Side-chain edits in a minibinder for an NlpC/P60 domain-containing protein

The target is an NlpC/P60 domain-containing protein, with this sequence: MLRKTIILLLFFAITACGPGKKRRTYSKTRTVTVEGSNTDTSPKPKSKKEGRKNAKANRIISTALTYSGTRYKYGGTTKKGMDCSGLVYVSLKENDIMFPRTSYQMALEGEKIQIARVEKGDLLFFKTSKTGKRINHVGLVVDVKGNDIKFIHATTSRGVLVSSLREGYWNSAFVKAMRIL

The starting binder has this sequence: QREEDYRTMESLLDQLTDLQDQLDDAEAAGDTELAARLREQIKNMPKTFDAFNAYMDAAEEAAQQ

Predicted structure:
């Protein structure tokens, strides 16, 4: 059967992808403004600059949510299939922010944010490989209610969905949060 | 069978991560010959993923028929 033949080849065949290291540095704005907001109700922006950042975060989140239910596909960036960084990449790109394509490179951008100060629009980075050292998974924070941080991401078994950082698997895999807006 | 397909995808992703970790270690150690071999292996991983993506696309299309 074709599936079984592919599985056998994949177990033994190691084909290298070129090291095509494309570092980028991103979007245009730079040091992230850290806001202490925590309420899910109507925080007022402290300035026009903060108001524009909040509106941008909401647009990016809205874009990402339109991909809910999309199946997992390595290298994918469309409704026909997405991977974890593909979802974040396209959500930023559709809102005029160019960003690295891989979760590993994305994790080098922006300002590290303590978990207690995570806000909508922040990125969460995870290590899901049992033996690997690299960050290999990313999600976009869509909601914060007290200690409950919810993020949208693409998963192999369930596609694009919103999960909670309180889930034991994602809590265990969590590495760091980064702010890029 | 669907579960096996998900596990195969996860195994491929783990293999890629492991190769990338090995390349990072080889570059840090200055082992240019090992780094070159690892770059070649990583360079060819997209072909493996393309084949598996095509298999998954065909399986999904058949299920919709």
């Amino acid at each position: 059967m074709l599936r079984k033949t592919i599985i056998l080849l994949l177990f033994f065949a190691i084909t290298a992808c070129g090291p095509g290291k494309k570092r980028r540095t991103y979007s245009k704005t730079r040091t992230v403004t850290v806001e202490g907001s925590n309420t899910d109700t109507s925080p007022k922006p402290k300035s026009k600059k903060e108001g524009r950042k909040n509106a941008k975060a909401n647009r990016i989140i809205s874009t990402a949510l339109t991909y809910s239910g999309t199946r997992y596909k390595y290298g994918g960036t469309t409704k026909k299939g997405m991977d974890c960084s593909g979802l974040v990449y396209v959500s930023l790109k559709e809102n005029d922010i160019m960003f690295p394509r891989t979760s590993y490179q994305m994790a080098l951008e922006g300002e590290k944010i303590q978990i207690a100060r995570v806000e909508k629009g922040d990125l969460l980075f995870f290590k899901t490989s049992k033996t690997g050292k690299r960050i290999n998974h990313v999600g976009l924070v869509v909601d914060v209610k007290g200690n409950d941080i919810k993020f949208i991401h693409a998963t192999t078994s369930r596609g694009v969905l919103v999960s909670s950082l309180r889930e034991g698997y994602w809590n265990s895999a969590f590495v760091k949060a980064m702010r890029i807006l | 069978q669907r579960e096996e397909d998900y596990r195969t995808m996860e195994s491929l992703l783990d293999q890629l991560t492991d190769l990338q970790d090995q390349l990072d270690d080889a570059e840090a150690a200055g082992d240019t010959e090992l780094a070159a071999r690892l770059r070649e292996q990583i360079k060819n991983m997209p072909k493996t993923f393309d084949a598996f993506n095509a298999y998954m696309d065909a399986a999904e299309e058949a299920a919709q028929q």

Every structure and every effect on binding described here is computed, not measured.

The first variant changes T to S at position 17, in the binder's first helix, and is predicted to be binding-neutral. T17 rests against the target's loop residue S129, whereas serine, a methyl group smaller, only grazes S129 and G132 in a shifted pose. The methyl seems to add little here. The starting design remains the template, the best design so far, on which each new variant is built.

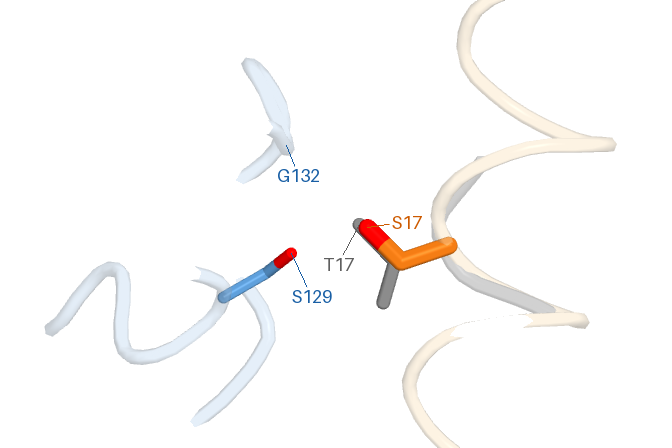
T to S at position 17 beside target S129 and G132, with the old side chain gray, the new one orange and target residues blue. Only one of the repeated predictions is pictured each time, with dashes for its possible hydrogen bonds; the text goes by what most predictions agree on, which may be fewer bonds.

With D to Y at position 21, also in the first helix, predicted affinity falls below the template's. D21 hydrogen-bonds to the backbone of target K133 and R134, and the variant cannot be placed reliably on the target. A bulky ring is probably a poor substitute for a small carboxylate that accepts backbone hydrogen bonds.

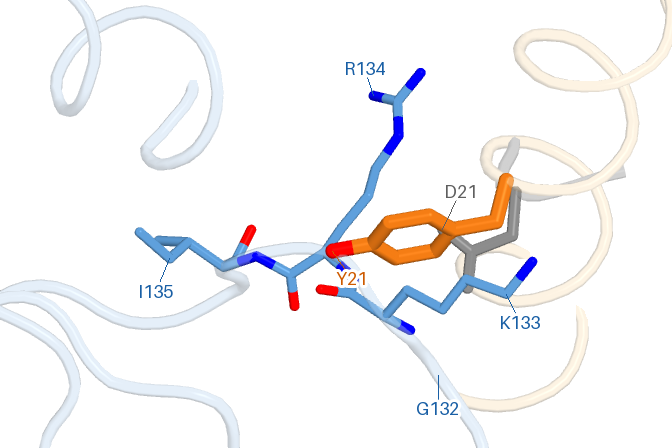
D to Y at position 21, with target G132, K133, R134 and I135.

Against the template, Q to L at position 20 with F to I at position 49 is predicted to make a poorer binder. Q20, in the first helix, lies against target R134, and F49, in the second, against target Y74. The variant has no dependable pose, and this result alone cannot assign the loss to either edit.

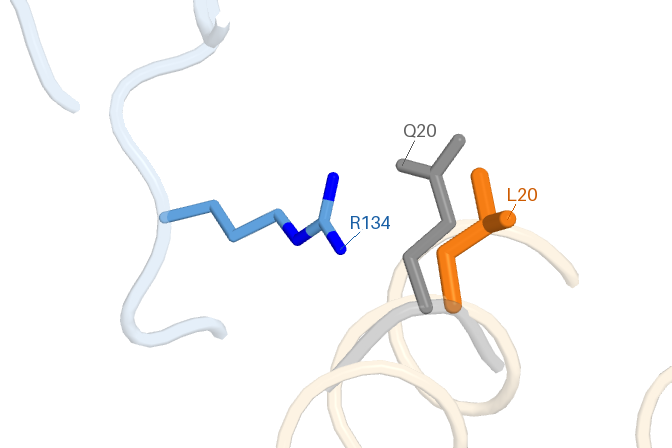
Q to L at position 20, with target R134.

The next edit is P to E at position 46, in the second helix, and predicted binding improves. Proline makes no lasting target contact, and glutamate only brushes target Y74, though the binder now sits differently. So light a contact hardly explains the gain; replacing proline may instead let the helix form more regularly. This variant becomes the template.

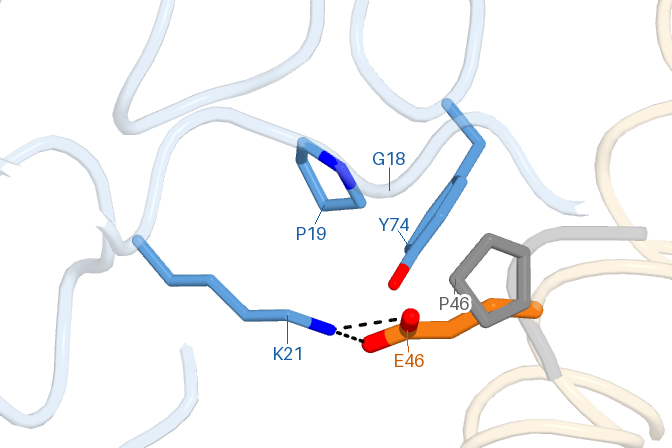
P to E at position 46, with target G18, P19, K21 and Y74.

Applied to the new template, L to Y at position 23 is predicted to disfavor binding. L23, in the first helix, has no persistent partner on the target, and the variant's placement is uncertain, so the contacts offer no explanation. Leucine stays.

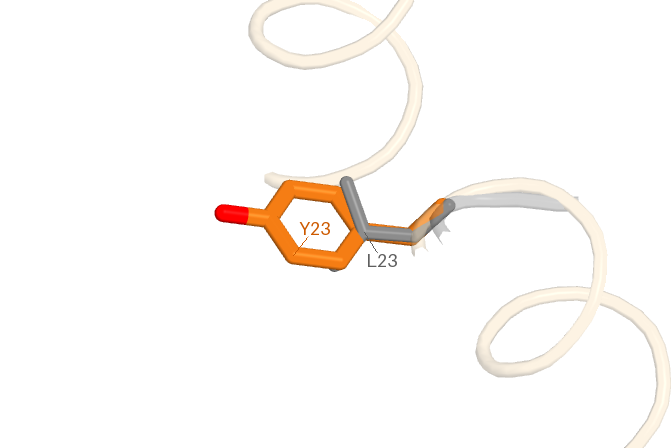
L to Y at position 23, with no target residue near enough to draw.

A variant combining E to K at position 10 with E to I at position 46 has far lower predicted affinity than the template. E10, in the first helix, touches and hydrogen-bonds to target T156, while E46 skims target Y74. No reliable pose emerges after the edits. Lysine's side chain cannot accept a hydrogen bond as glutamate's does, and both edits remove negative charge from a binder facing a basic surface, so either could contribute.

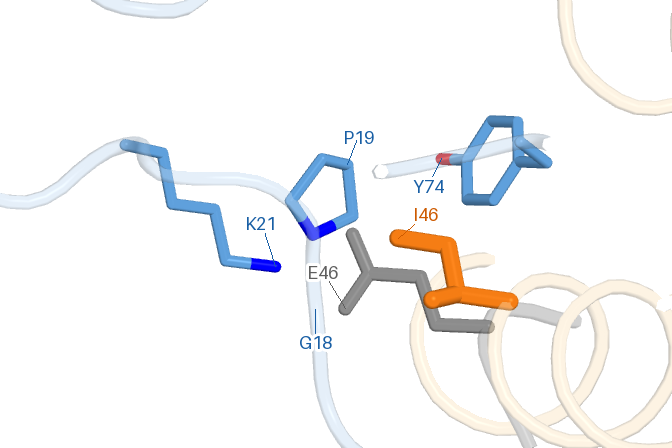
E to I at position 46, with target G18, P19, K21 and Y74.

Compared with the template, M to F at position 9, in the first helix, is expected to leave a poorer binder. Methionine lies against target Y72. Phenylalanine reaches both Y72 and Y74, and as the pose shifts, binder Q20 gains a hydrogen bond to target R134. These added contacts do not account for the loss, though a flexible chain may fit beside the tyrosines better than a rigid ring.

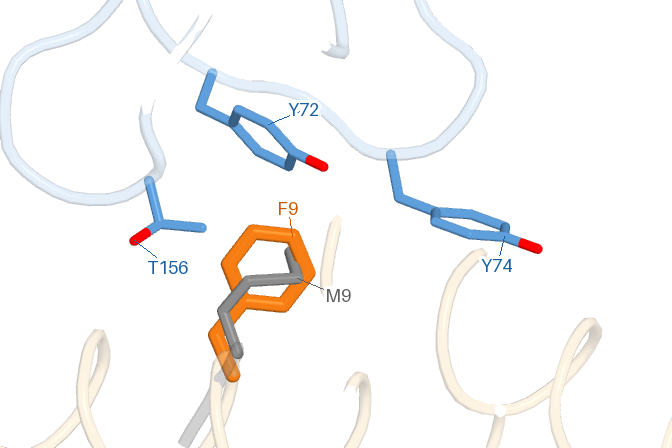
M to F at position 9, with target Y72, Y74 and T156.

When the edit is Q to L at position 20 alone, modelled binding improves. Leucine packs against target R134 as glutamine does, perhaps matching the hydrocarbon part of the arginine better. The binder also shifts, and its E60 gains a salt bridge to target R71. L20 joins the template. The earlier paired loss now points toward isoleucine at position 49, although that variant also still has P46.

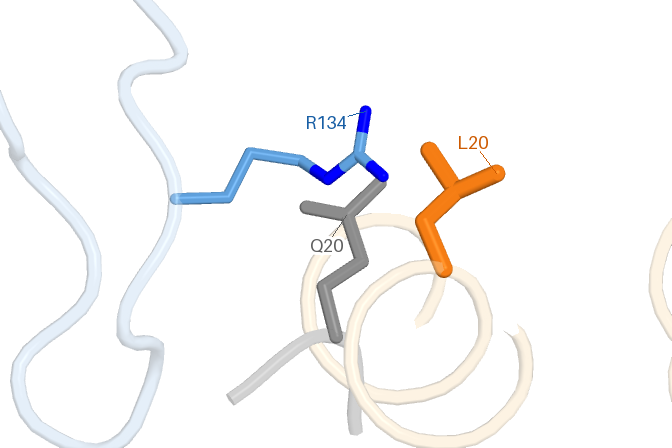
Q to L at position 20, with target R134.

On this template, Y to W at position 55, in the second helix, is computed to disfavor binding. Y55 contacts target R3 in the starting design, but by now it has no stable target contact, and tryptophan finds none either. The pose moves, yet no contact explains the decline.

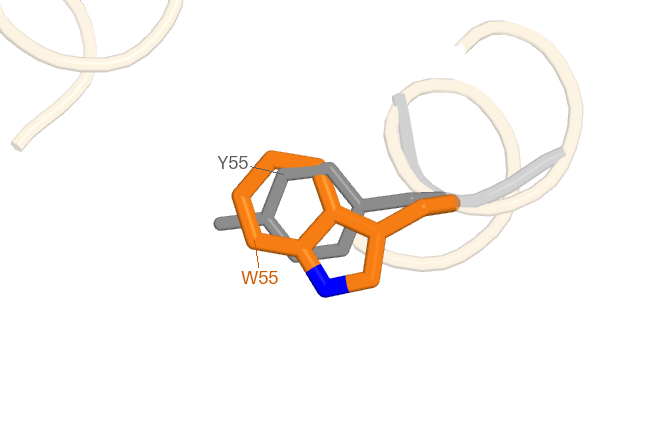
Y to W at position 55, with no target residue near enough to draw.

With T to E at position 17 and F to I at position 49, predicted affinity drops far below the template's. T17 sits against target S129 and R134, and F49 against target Y74; the variant cannot be positioned with confidence. Glutamate may crowd the target loop, and isoleucine, which branches next to the backbone, may fit Y74 poorly. Neither effect is isolated.

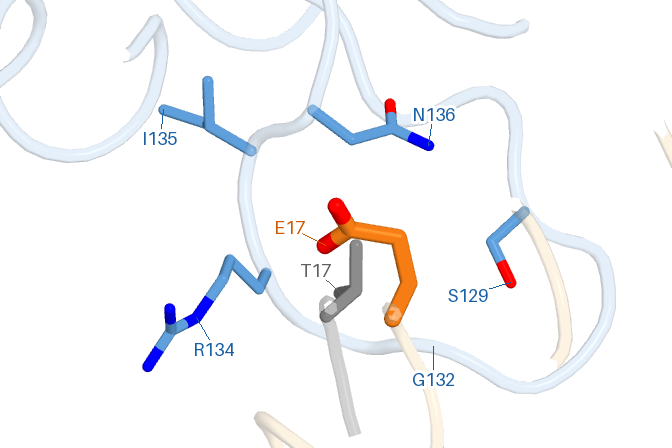
T to E at position 17, with target S129, G132, R134, I135 and N136.

Against the template, L to N at position 20 is predicted to give a much poorer binder. Leucine leans on target R134, while asparagine yields no trustworthy pose. Polarity alone is an unlikely cause, since glutamine also packs here. Asparagine may fail because it offers neither glutamine's reach nor leucine's nonpolar surface.

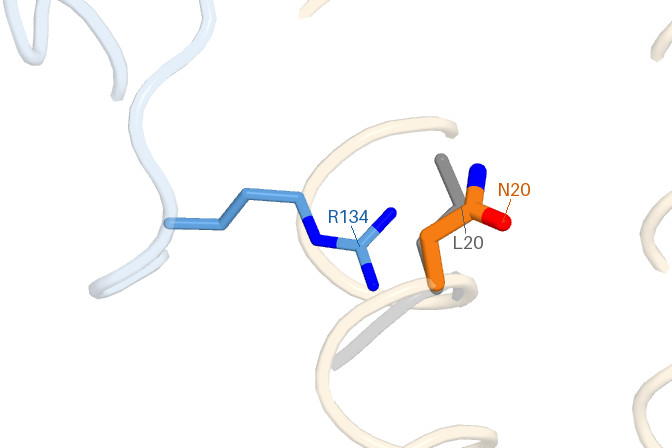
L to N at position 20, with target R134.

The next variant pairs D to Y at position 18 with F to L at position 49, and predicted binding improves. D18, in the first helix, has no regular target contact, but tyrosine reaches target T131. Leucine keeps the packing against target Y74, so position 49 need not be aromatic. As the pose shifts, binder D14 gains a hydrogen bond to target S129. Binder E46 loses the hydrogen bond and packing it has by now developed with Y74, and binder E60 loses its salt bridge to target R71. Both edits enter the template, their separate contributions unknown.

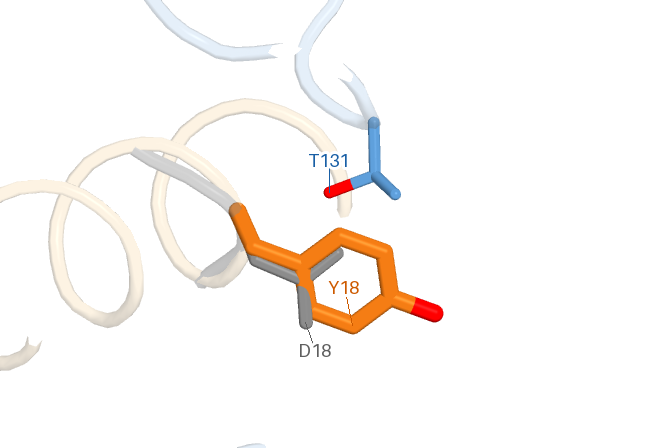
D to Y at position 18, with target T131.

Applied to this updated template, L to Y at position 23 is predicted to disfavor binding. The pose shifts, but neither residue engages the target consistently. Any cost is presumably indirect, and leucine is retained.

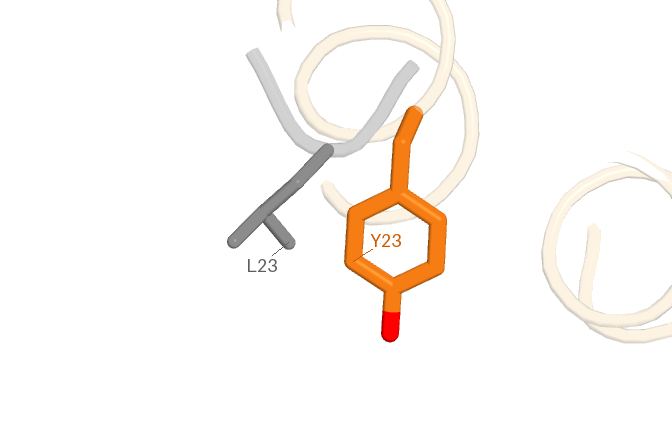
L to Y at position 23, with no target residue within drawing range.

The variant with Y to D at position 6, early in the first helix, has higher predicted affinity than the template. Tyrosine lies against target T156 and S157, and aspartate against S157 alone. In the adjusted pose, binder M9 reaches target Y74, and the backbone of binder L20 hydrogen-bonds to target R134. The smaller side chain may let the helix settle better, and its charge may suit this basic target. D6 is carried forward.

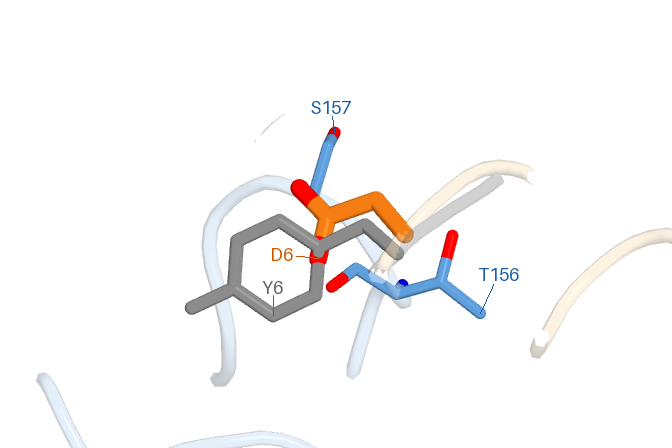
Y to D at position 6, with target T156 and S157.

Against the template carrying D6, L to Y at position 23 is predicted to leave binding about unchanged. Again the pose shifts, with neither side chain holding a target contact. The cost of this edit apparently depends on the rest of the binder, and the template keeps leucine.

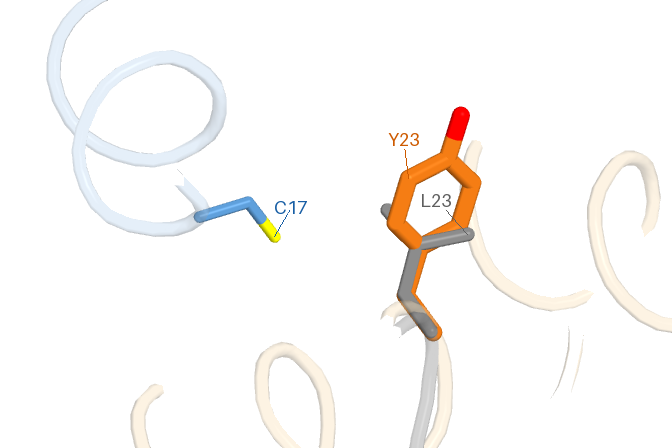
L to Y at position 23, with target C17.

When the edit is L to I at position 20, modelled binding worsens. Isoleucine packs against target R134 in a shifted pose, but lacks the hydrogen bond that leucine's backbone makes to it. The two side chains are equal in size and both nonpolar, so the placement of the branch probably matters, perhaps by altering how the helix sits.

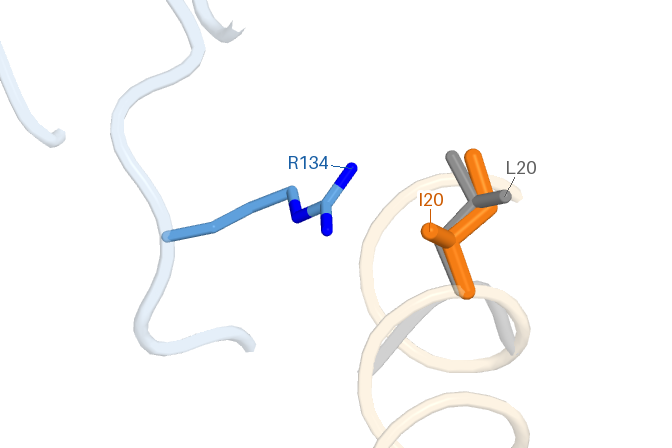
L to I at position 20, with target R134.

Applied to the same template, D to E at position 50, in the second helix, is predicted to be binding-neutral. Aspartate just grazes target Y74. The longer glutamate packs against it, as does binder N53 once the pose shifts. Extra contact with an already well-covered tyrosine seems to add little, and D50 stays.

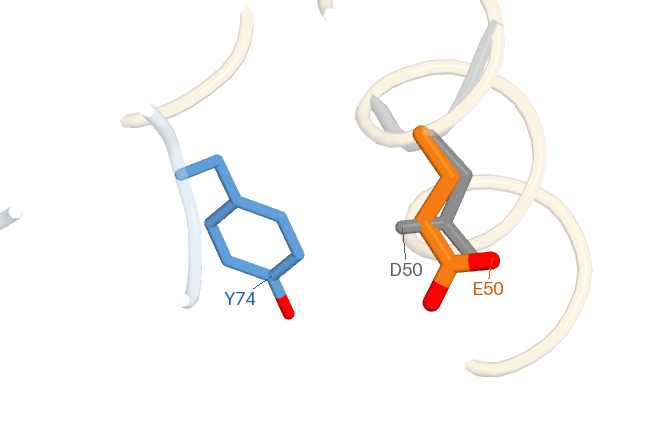
D to E at position 50, with target Y74.

The best design overall carries Y to D at position 6, D to Y at position 18, Q to L at position 20, P to E at position 46 and F to L at position 49. It is predicted to bind far better than the starting design, and its interface is modelled with confidence.

Its sequence is: QREEDDRTMESLLDQLTYLLDQLDDAEAAGDTELAARLREQIKNMEKTLDAFNAYMDAAEEAAQQ

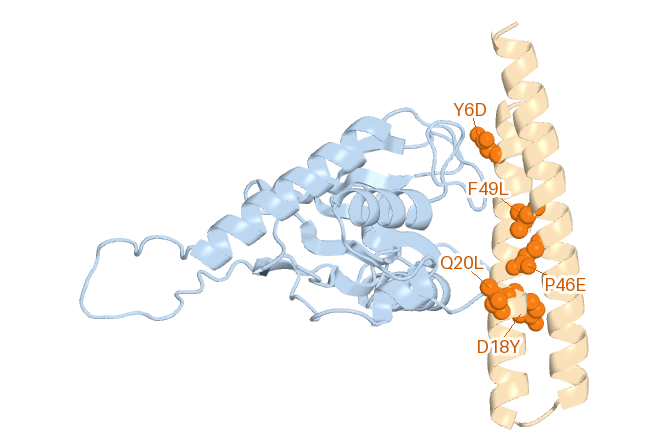
The final complex, with the target pale blue, the binder pale orange and side chains that differ from the start as orange spheres.

The predictions favor a binder that covers the target's Y72 and Y74 with aliphatic side chains and meets its basic loops with acidic ones. Binder M9, L13, L16 and L49 cover the tyrosines, and N53 hydrogen-bonds to the backbone of Y74. Binder D21 and D24 form salt bridges with target R134, D25 with target K133, and D57 with target R71 and K73. Binder E10 hydrogen-bonds to target T156, and D14 to the target loop from S129 to T131. Many of these positions are never edited, so their roles rest on the modelled structure alone.

Among the edited binder positions, the predictions favor aspartate at 6, a small hydroxyl side chain at 17, leucine at 20, glutamate over proline at 46, and tyrosine at 18 together with leucine at 49. They disfavor phenylalanine at 9, asparagine or isoleucine at 20, tyrosine at 21 and tryptophan at 55, and tyrosine at 23 never helps. Lysine at 10, glutamate at 17 and isoleucine at 46 or 49 are suspect, though seen only in paired edits. On this target, the predictions appear to reward side chains of suitable shape and charge more than added bulk or added contacts.